# Antibody substitutions against GrlR

The target is GrlR, the type III secretion system negative regulator from Microvirga mediterraneensis.

Target sequence: MEEGLYKVLFQTQLGQGTGVVTVREGRLTGGDSVMYYTGEYTIAQGGIDARLVADTHSVMPGIMSVLGLPKARLHLKGVAEGQSAHLSGTSPDHPGLSFEATLTRLAD

Starting Fv, numbered sequentially along each chain: VH: EVQLQQSGPGLVKPSQTLSLTCAISGDSISNSTSAWNWIRQSPSRGLEWLGRTQLNTKWYNDYAVSVKSRITINPDTSKNQFSLQLNSVTPEDTAVYYCARIPLEKLPGYISFKGTVWGQGTMVTVSS VL: QAVVTQPASVSGSPGQSITISCTGTSSDVGRFYLVSWYQQHPGKAPKLIIYEVSKRPSGISYRFSGSKSGNTASLTISGLQAEDEANYYCSSFALYWSFGGGTKVTVL

Backbone model:
């Protein structure tokens, strides 16, 4: 998986969204209009394992993230290939959460 | 105007399966902006959400942890209904059961709650 | 385990104002973004009276108002009337739908 800035398209039971994330030196950082993400990843044999926290940076009354929580840990696994990755998993804070993400490289 | 009409037996013997149906008028079970829920109410536990079925690119079913091993909620698109099955009931499952519709406004990455519509309720007693 | 806590009962005299509190049980989930309130008379289904913290559905008296401060949401009933005697439930909608234990309102 090449390092750089990635577009993330994510989906849960509650809906879809998009954001951006940097993938560099085993670290993941990024965000969207309401939440930011911080975490770590490892890659072995084309497999990716990622662990991150999504937390609210801007409170917007009357709306909720498609994660269903204002702050959530995410444990994701998947396949990384060159300039793209697909991840799926759940949250230890909400084990019933079905989370999927597709990452597409935008820049260095 | 959306209306929910419940049907099903009011008496179930222990160890059997509780089955209820909720018929929808004024909306479609396949409406991707609606979530279809079952809730129950007893004097000892108050209002207790049991689970939900929802069409959002595919059918999602989510169940409360307390009943997850025993519950099934099924949409029936041909009849515009959804059902509740609760297996292996005990007297602790005695309650008034409600179906409920939650209309959700969906935004990129976010949702907004718009209110609720409830069925009339079905008193279910579990006893021998 | 309840996510939210309400007082068991509240009473007031006709014409007075009363307030019912709804408090999150954990600081991590204390941000109640999708809070709603329900009124329930004996033998009837719950009736939505407040959604999105402070919004009233069509047909709900403006005597009912909702607010939130920090980890606590509040329902206020002004100009208390005999028909307001009922049980009142707060709820938080997320991946799971959580209800408070209910508050019995008595009109003296």

All structures and binding changes here are computed, reflecting how a model judges each variant's interface, and none is measured.

1. VL L95V, in CDR-L3, is predicted to weaken binding relative to the starting design, which remains the incumbent. Leu95 rests against the target loop carrying His94, Gly96 and Leu97, and with valine the model cannot place the antibody reliably. Valine is still hydrophobic, but it is shorter and branches close to the backbone, so it may fail to reach this patch.

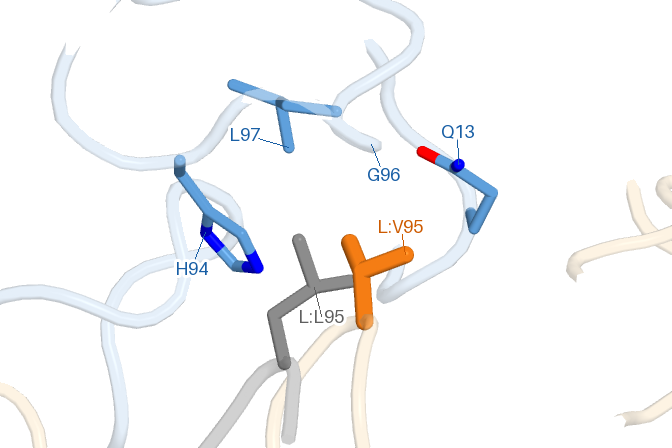
VL L95V beside target Gln13, His94, Gly96 and Leu97, with the old side chain gray, the new one orange and target residues blue. These views use one predicted model apiece and draw its polar contacts as dashes; some don't hold up in repeat predictions, and the text doesn't count them.

2. VL Y33S, in CDR-L1, is predicted to be tolerated, without displacing the incumbent. The tyrosine lies against target Val59, whereas serine finds no lasting partner. Neighboring VL Phe32 picks up target Leu69 and Pro70, which may compensate for the missing ring.

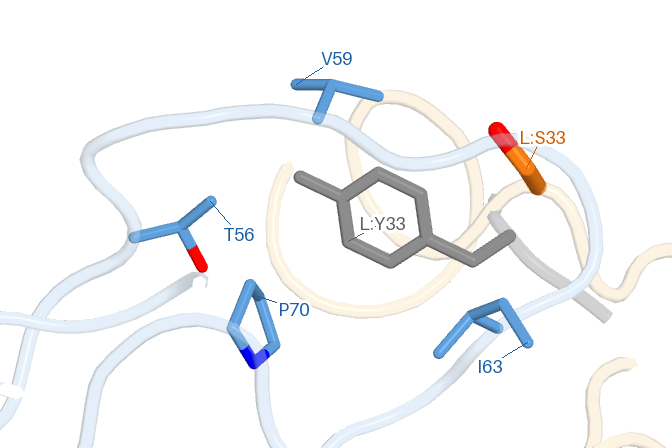
VL Y33S with target Thr56, Val59, Ile63 and Pro70.

3. VH Y60R with VL D28R+L34A+F93K is strongly disfavored by the calculation. In the incumbent, VH Tyr60 hydrogen-bonds to target Gln11 and leans on Gln13. VL Leu34 meets target Met64, VL Phe93 grazes it, and VL Asp28 has no stable contact. The candidate has no dependable docking geometry. Adding positive charge while stripping hydrophobic cover from the methionine could explain this, but no single substitution can be blamed.

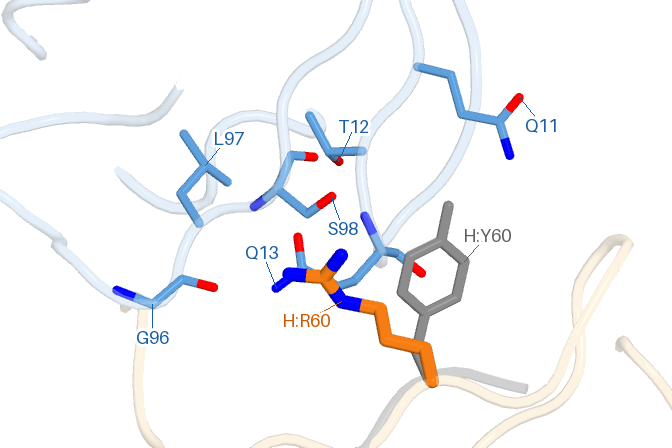
VH Y60R, overlaid on the earlier design's pose, with target Gln11, Thr12, Gln13 and Ser98.

4. VH Y110F+S112Y with VL D28N+L95T is less likely to bind, by the model. In CDR-H3, VH Tyr110 hydrogen-bonds to target Asp32 and the Val34 backbone, and VH Ser112 to the target Gly62 backbone. The candidate removes the tyrosine hydroxyl, replaces the serine with a bulky ring, neutralizes the noncontacting VL Asp28 and again puts a short, branched residue at VL 95. Its placement is too uncertain to show which matters.

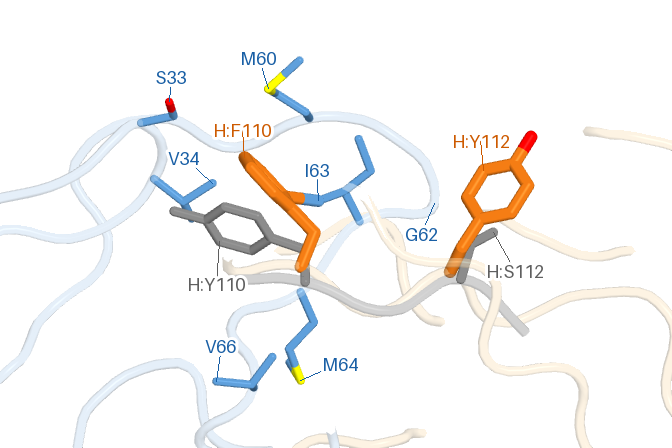
VH Y110F+S112Y with target Val34, Gly62, Ile63 and Met64.

5. VH T57N, in CDR-H2, is predicted to strengthen binding, and this candidate becomes the incumbent. Threonine already touches and hydrogen-bonds to target Gln11. Asparagine keeps both interactions and adds a hydrogen bond to target Gln16. Its amide reaches farther than a threonine hydroxyl and offers separate donor and acceptor groups, which probably suits it to bridging these glutamines.

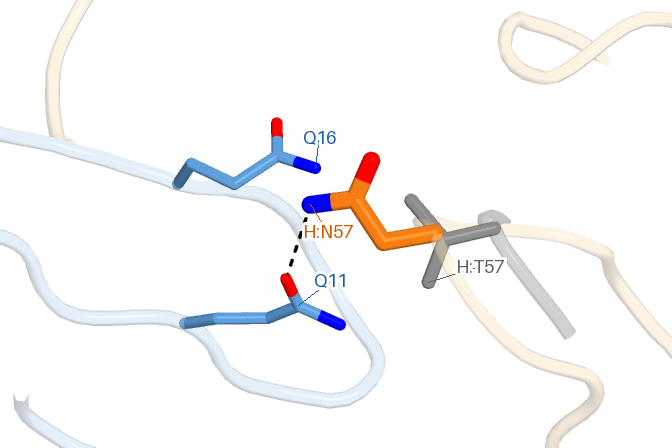
VH T57N with target Gln11 and Gln16.

6. VH K58R, next along CDR-H2, leaves predicted binding about the same and is not kept. Lysine forms a salt bridge with target Glu100, and arginine preserves it while adding a hydrogen bond to target Ser98. Elsewhere, VL Phe93 loses contact with target Met64. Either positive side chain seems adequate opposite the glutamate.

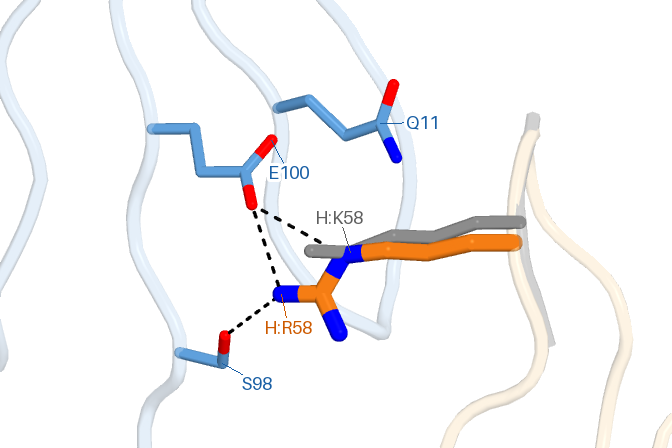
VH K58R with target Gln11, Ser98 and Glu100.

7. VH P103L, in CDR-H3, is predicted to be highly advantageous and is carried forward. Neither residue makes a persistent contact with the target. VH Ser112 gains contact with target Ile63 and VH Tyr60 loses target Ser98, which hardly explains so large a gain. Replacing proline frees the backbone and may let the loop settle more favorably, though that is an inference.

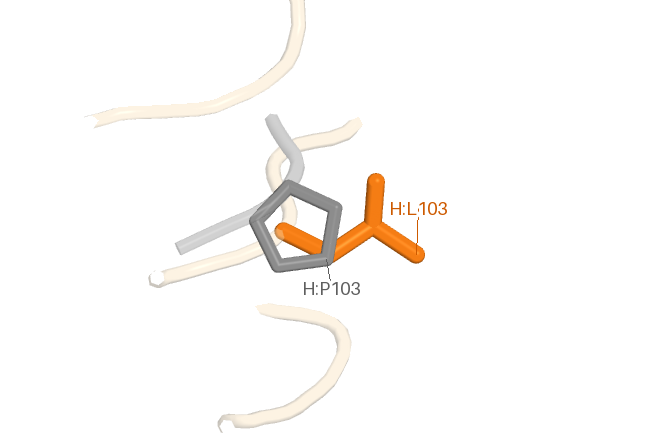
VH P103L, with no target residue near enough to be drawn.

8. VH P108I, also in CDR-H3, is neutral in the calculation, so the incumbent stands. Proline only brushes target Gln16 and Gly17. Isoleucine sits more fully on Gly17, where the absence of a side chain presumably leaves room, and VH Tyr110 gains contact with target Met64 and Ser65. The added packing brings no clear benefit.

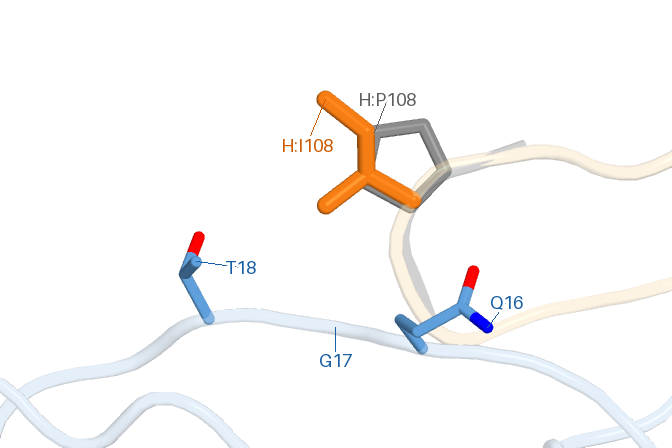
VH P108I with target Gln16, Gly17 and Thr18.

9. VH Y110R+S112N with VL G30S+L34A is predicted to be tolerated but is not adopted. VH Arg110 keeps the tyrosine's contacts with target Val34 and Ile63 and adds Met60, suggesting that its long aliphatic stem can stand in for a ring. VH Asn112 stays against target Ile63. In CDR-L1, Ser30 firms up a marginal contact with target Pro70, while Ala34 gives up target Met64. Gains and losses may cancel.

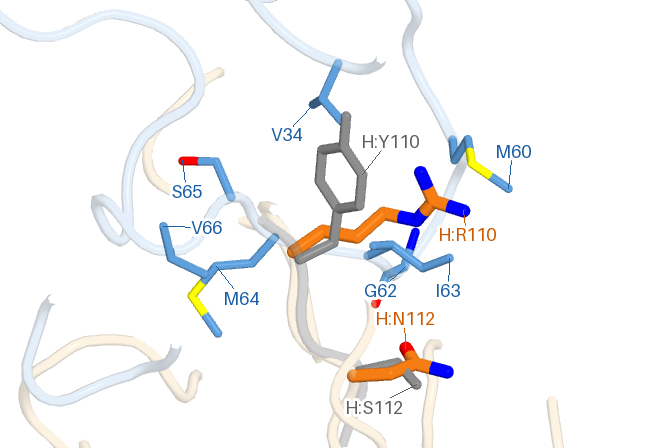
VH Y110R+S112N with target Val34, Met60, Gly62 and Ile63.

10. VH Q54N+P108I with VL G30L+A94G is favored by the calculation and becomes the incumbent. VH Asn54 retains the hydrogen bond to the target Gln13 backbone, and VH Ile108 again covers target Gly17. VL Leu30 loses the glycine's faint contacts, and VL Gly94, like the alanine, only skims the surface. Around them, VL Phe32 gains target Thr56 and Val59 and VH Tyr60 regains target Ser98, while VH Ser112, VL Arg31 and VL Leu95 lose contacts with target Ile63, Asp93 and Gly96, respectively. The benefit may come from the loops reseating together. P108I alone was neutral, and the other substitutions are not isolated.

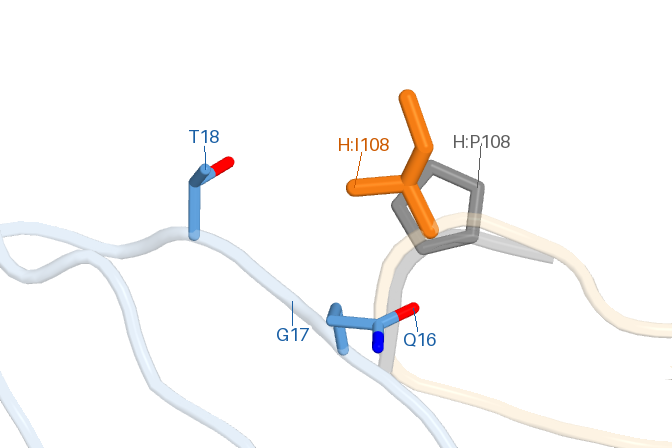
VH P108I with target Gln16, Gly17 and Thr18.

11. VH R52Y with VL R31D+L34P+L95Y is predicted to be severely damaging. VL Pro34 keeps target Gly62 but loses the leucine's hold on Ile63 and Met64. VL Tyr95 preserves the backbone hydrogen bond with target Gly68 but loses Gln13 and Leu97. VL Asp31, like the arginine, hardly reaches target Val59. VH Tyr52 presses closer to target Gln13, and VH Asn56 loses its hydrogen bond to target Gln16. New contacts from VH Asp62 and Lys68 to the target's His94 to Gly96 stretch suggest a shifted fit that fails to repay these losses.

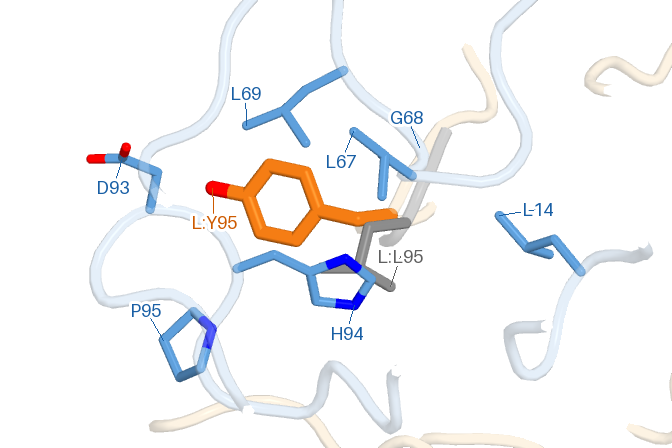
VL L95Y with target Leu14, Gly68, Leu69 and His94.

12. VH S112T, in CDR-H3, makes no appreciable difference to predicted binding and is left behind. Serine lightly touches target Gly62 and Ile63, while threonine rests against Ile63, plausibly through its extra methyl group. Closer contact here appears to be worth little.

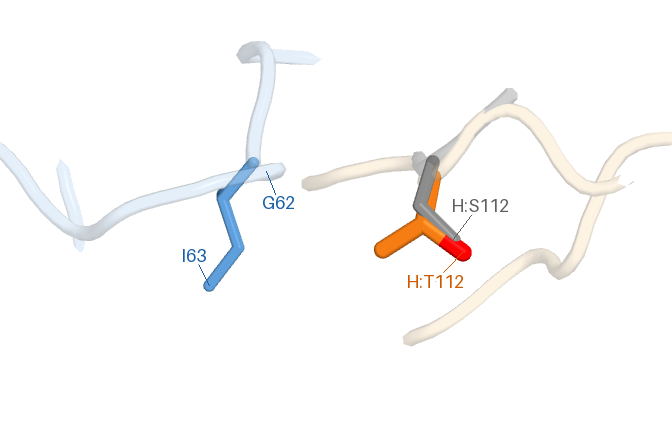
VH S112T with target Gly62 and Ile63.

13. VH Y60F+I111R with VL F32Y+L95F is much less likely to bind, by the model. Lacking the hydroxyl, VH Phe60 loses the hydrogen bond to target Gln11, and it also leaves Thr12. VH Arg111 keeps the isoleucine's contacts and adds a bond to the target Leu14 backbone, but places a charge against hydrophobic Leu14 and Met64, which may be costly. VL Tyr32 keeps the same partners, while VL Phe95 trades target Gln13 and His94 for Gly96. VH Asn56 also exchanges its contacts with target Thr12, Gly15 and Gln16 for a bond to the Gln13 backbone. These effects cannot be separated.

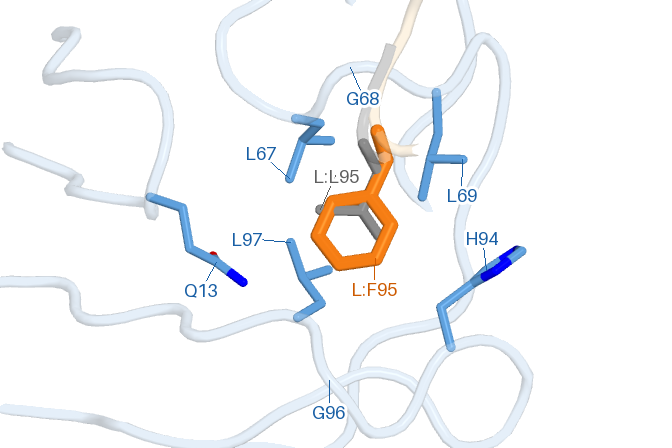
VL L95F with target Gln13, Gly68, Leu69, His94, Gly96 and Leu97.

14. VH Y60S, in CDR-H2, is predicted to weaken binding. Tyrosine spans target Thr12, Gln13 and Ser98 and hydrogen-bonds to Gln11, whereas serine scarcely reaches Gln13. The bond from VH Asn56 to target Gln16 disappears too, although VL Arg31 and Tyr96 gain target Val59 and His94, respectively. A hydroxyl apparently needs the ring here to supply reach and packing surface.

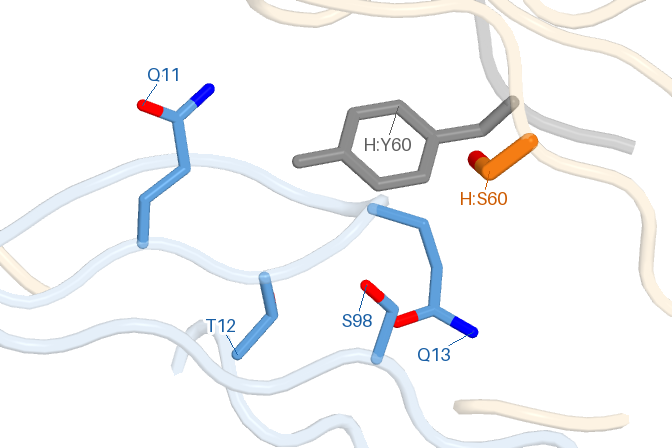
VH Y60S with target Gln11, Thr12, Gln13 and Ser98.

15. VH L107F, in CDR-H3, is predicted to be tolerated, and the incumbent is unchanged. Both side chains make only glancing contact with target Gln16, so the larger ring seems to find nothing more to engage.

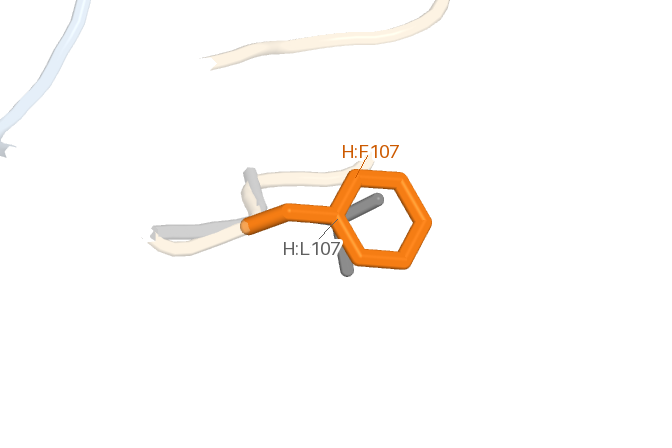
VH L107F, with no target residue close enough to be shown.

16. VH R52Y, now alone, is strongly disfavored by the calculation. Both residues at this CDR-H2 position merely graze target Gln13 and Leu14, so direct contacts do not explain the drop. VH Asp62 gains a hydrogen bond to target His94 and VH Tyr110 gains target Asp32 and Ser65, but VH Asn56 again loses target Gln16. Arginine may help organize the loop. This substitution could account for much of the loss in candidate 11, though that does not clear its companions.

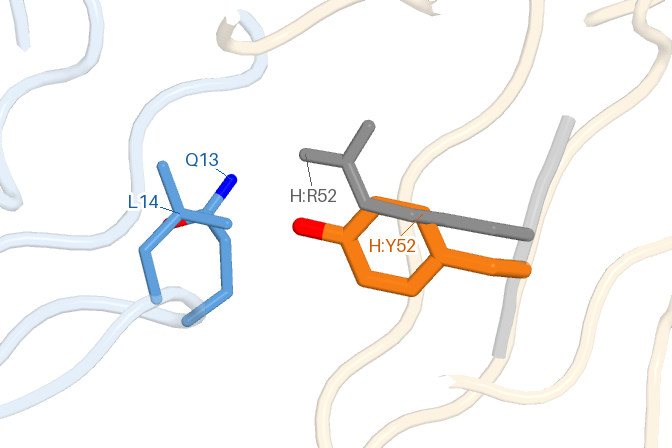
VH R52Y with target Gln13 and Leu14.

The best design overall is candidate 10, which carries VH Q54N+T57N+P103L+P108I and VL G30L+A94G. Its interface is modelled with confidence, and it is predicted to bind far better than the starting design.

Final sequence: VH: EVQLQQSGPGLVKPSQTLSLTCAISGDSISNSTSAWNWIRQSPSRGLEWLGRTNLNNKWYNDYAVSVKSRITINPDTSKNQFSLQLNSVTPEDTAVYYCARILLEKLIGYISFKGTVWGQGTMVTVSS VL: QAVVTQPASVSGSPGQSITISCTGTSSDVLRFYLVSWYQQHPGKAPKLIIYEVSKRPSGISYRFSGSKSGNTASLTISGLQAEDEANYYCSSFGLYWSFGGGTKVTVL

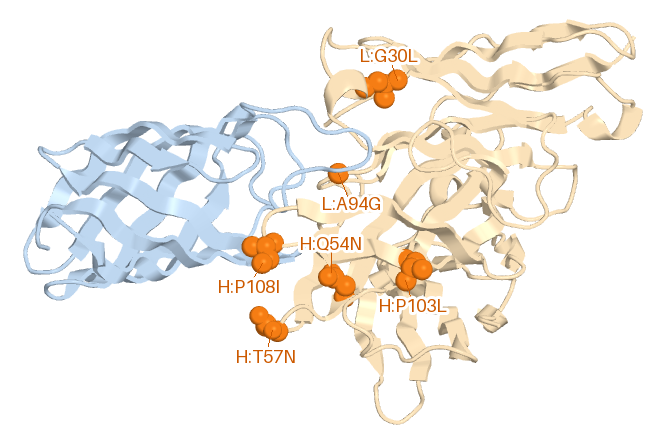
The whole final complex, with the target pale blue, the binder pale orange and side chains that differ from the start as orange spheres.

Against this target, the predictions favor a polar CDR-H2 facing the stretch from target Gln11 to Gln16. That means amides at VH 54, 56 and 57, tyrosine at VH 60, framework VH Asp62 bonding to target Gln13, and lysine or arginine at VH 58 opposite target Glu100. The bond from VH Asn56 to target Gln16 vanishes in several disfavored candidates, though it may be a sign of good seating more than its cause.

The other half of the modelled interface relies on backbone pairing and hydrophobic contact. VH Gly109 pairs with target Gln16 and Val66, VH Ile111 lies on target Leu14 and Met64, and VL Leu95 fits among target Gly68, Leu69, His94 and Leu97. CDR-L1 adds cover over target Val59, Met64 and Pro70. Behind the contacts, leucine is much preferred to proline at VH 103, while VH 107, 110 and 112 and VL 33 allow some variation.

The predictions argue against tyrosine at VH 52, serine at VH 60 and valine at VL 95, and every candidate that replaces VH Tyr60 or VL Leu95 fares worse. Charge at VH 111 and proline at VL 34 are also suspect, although they appear only alongside other substitutions.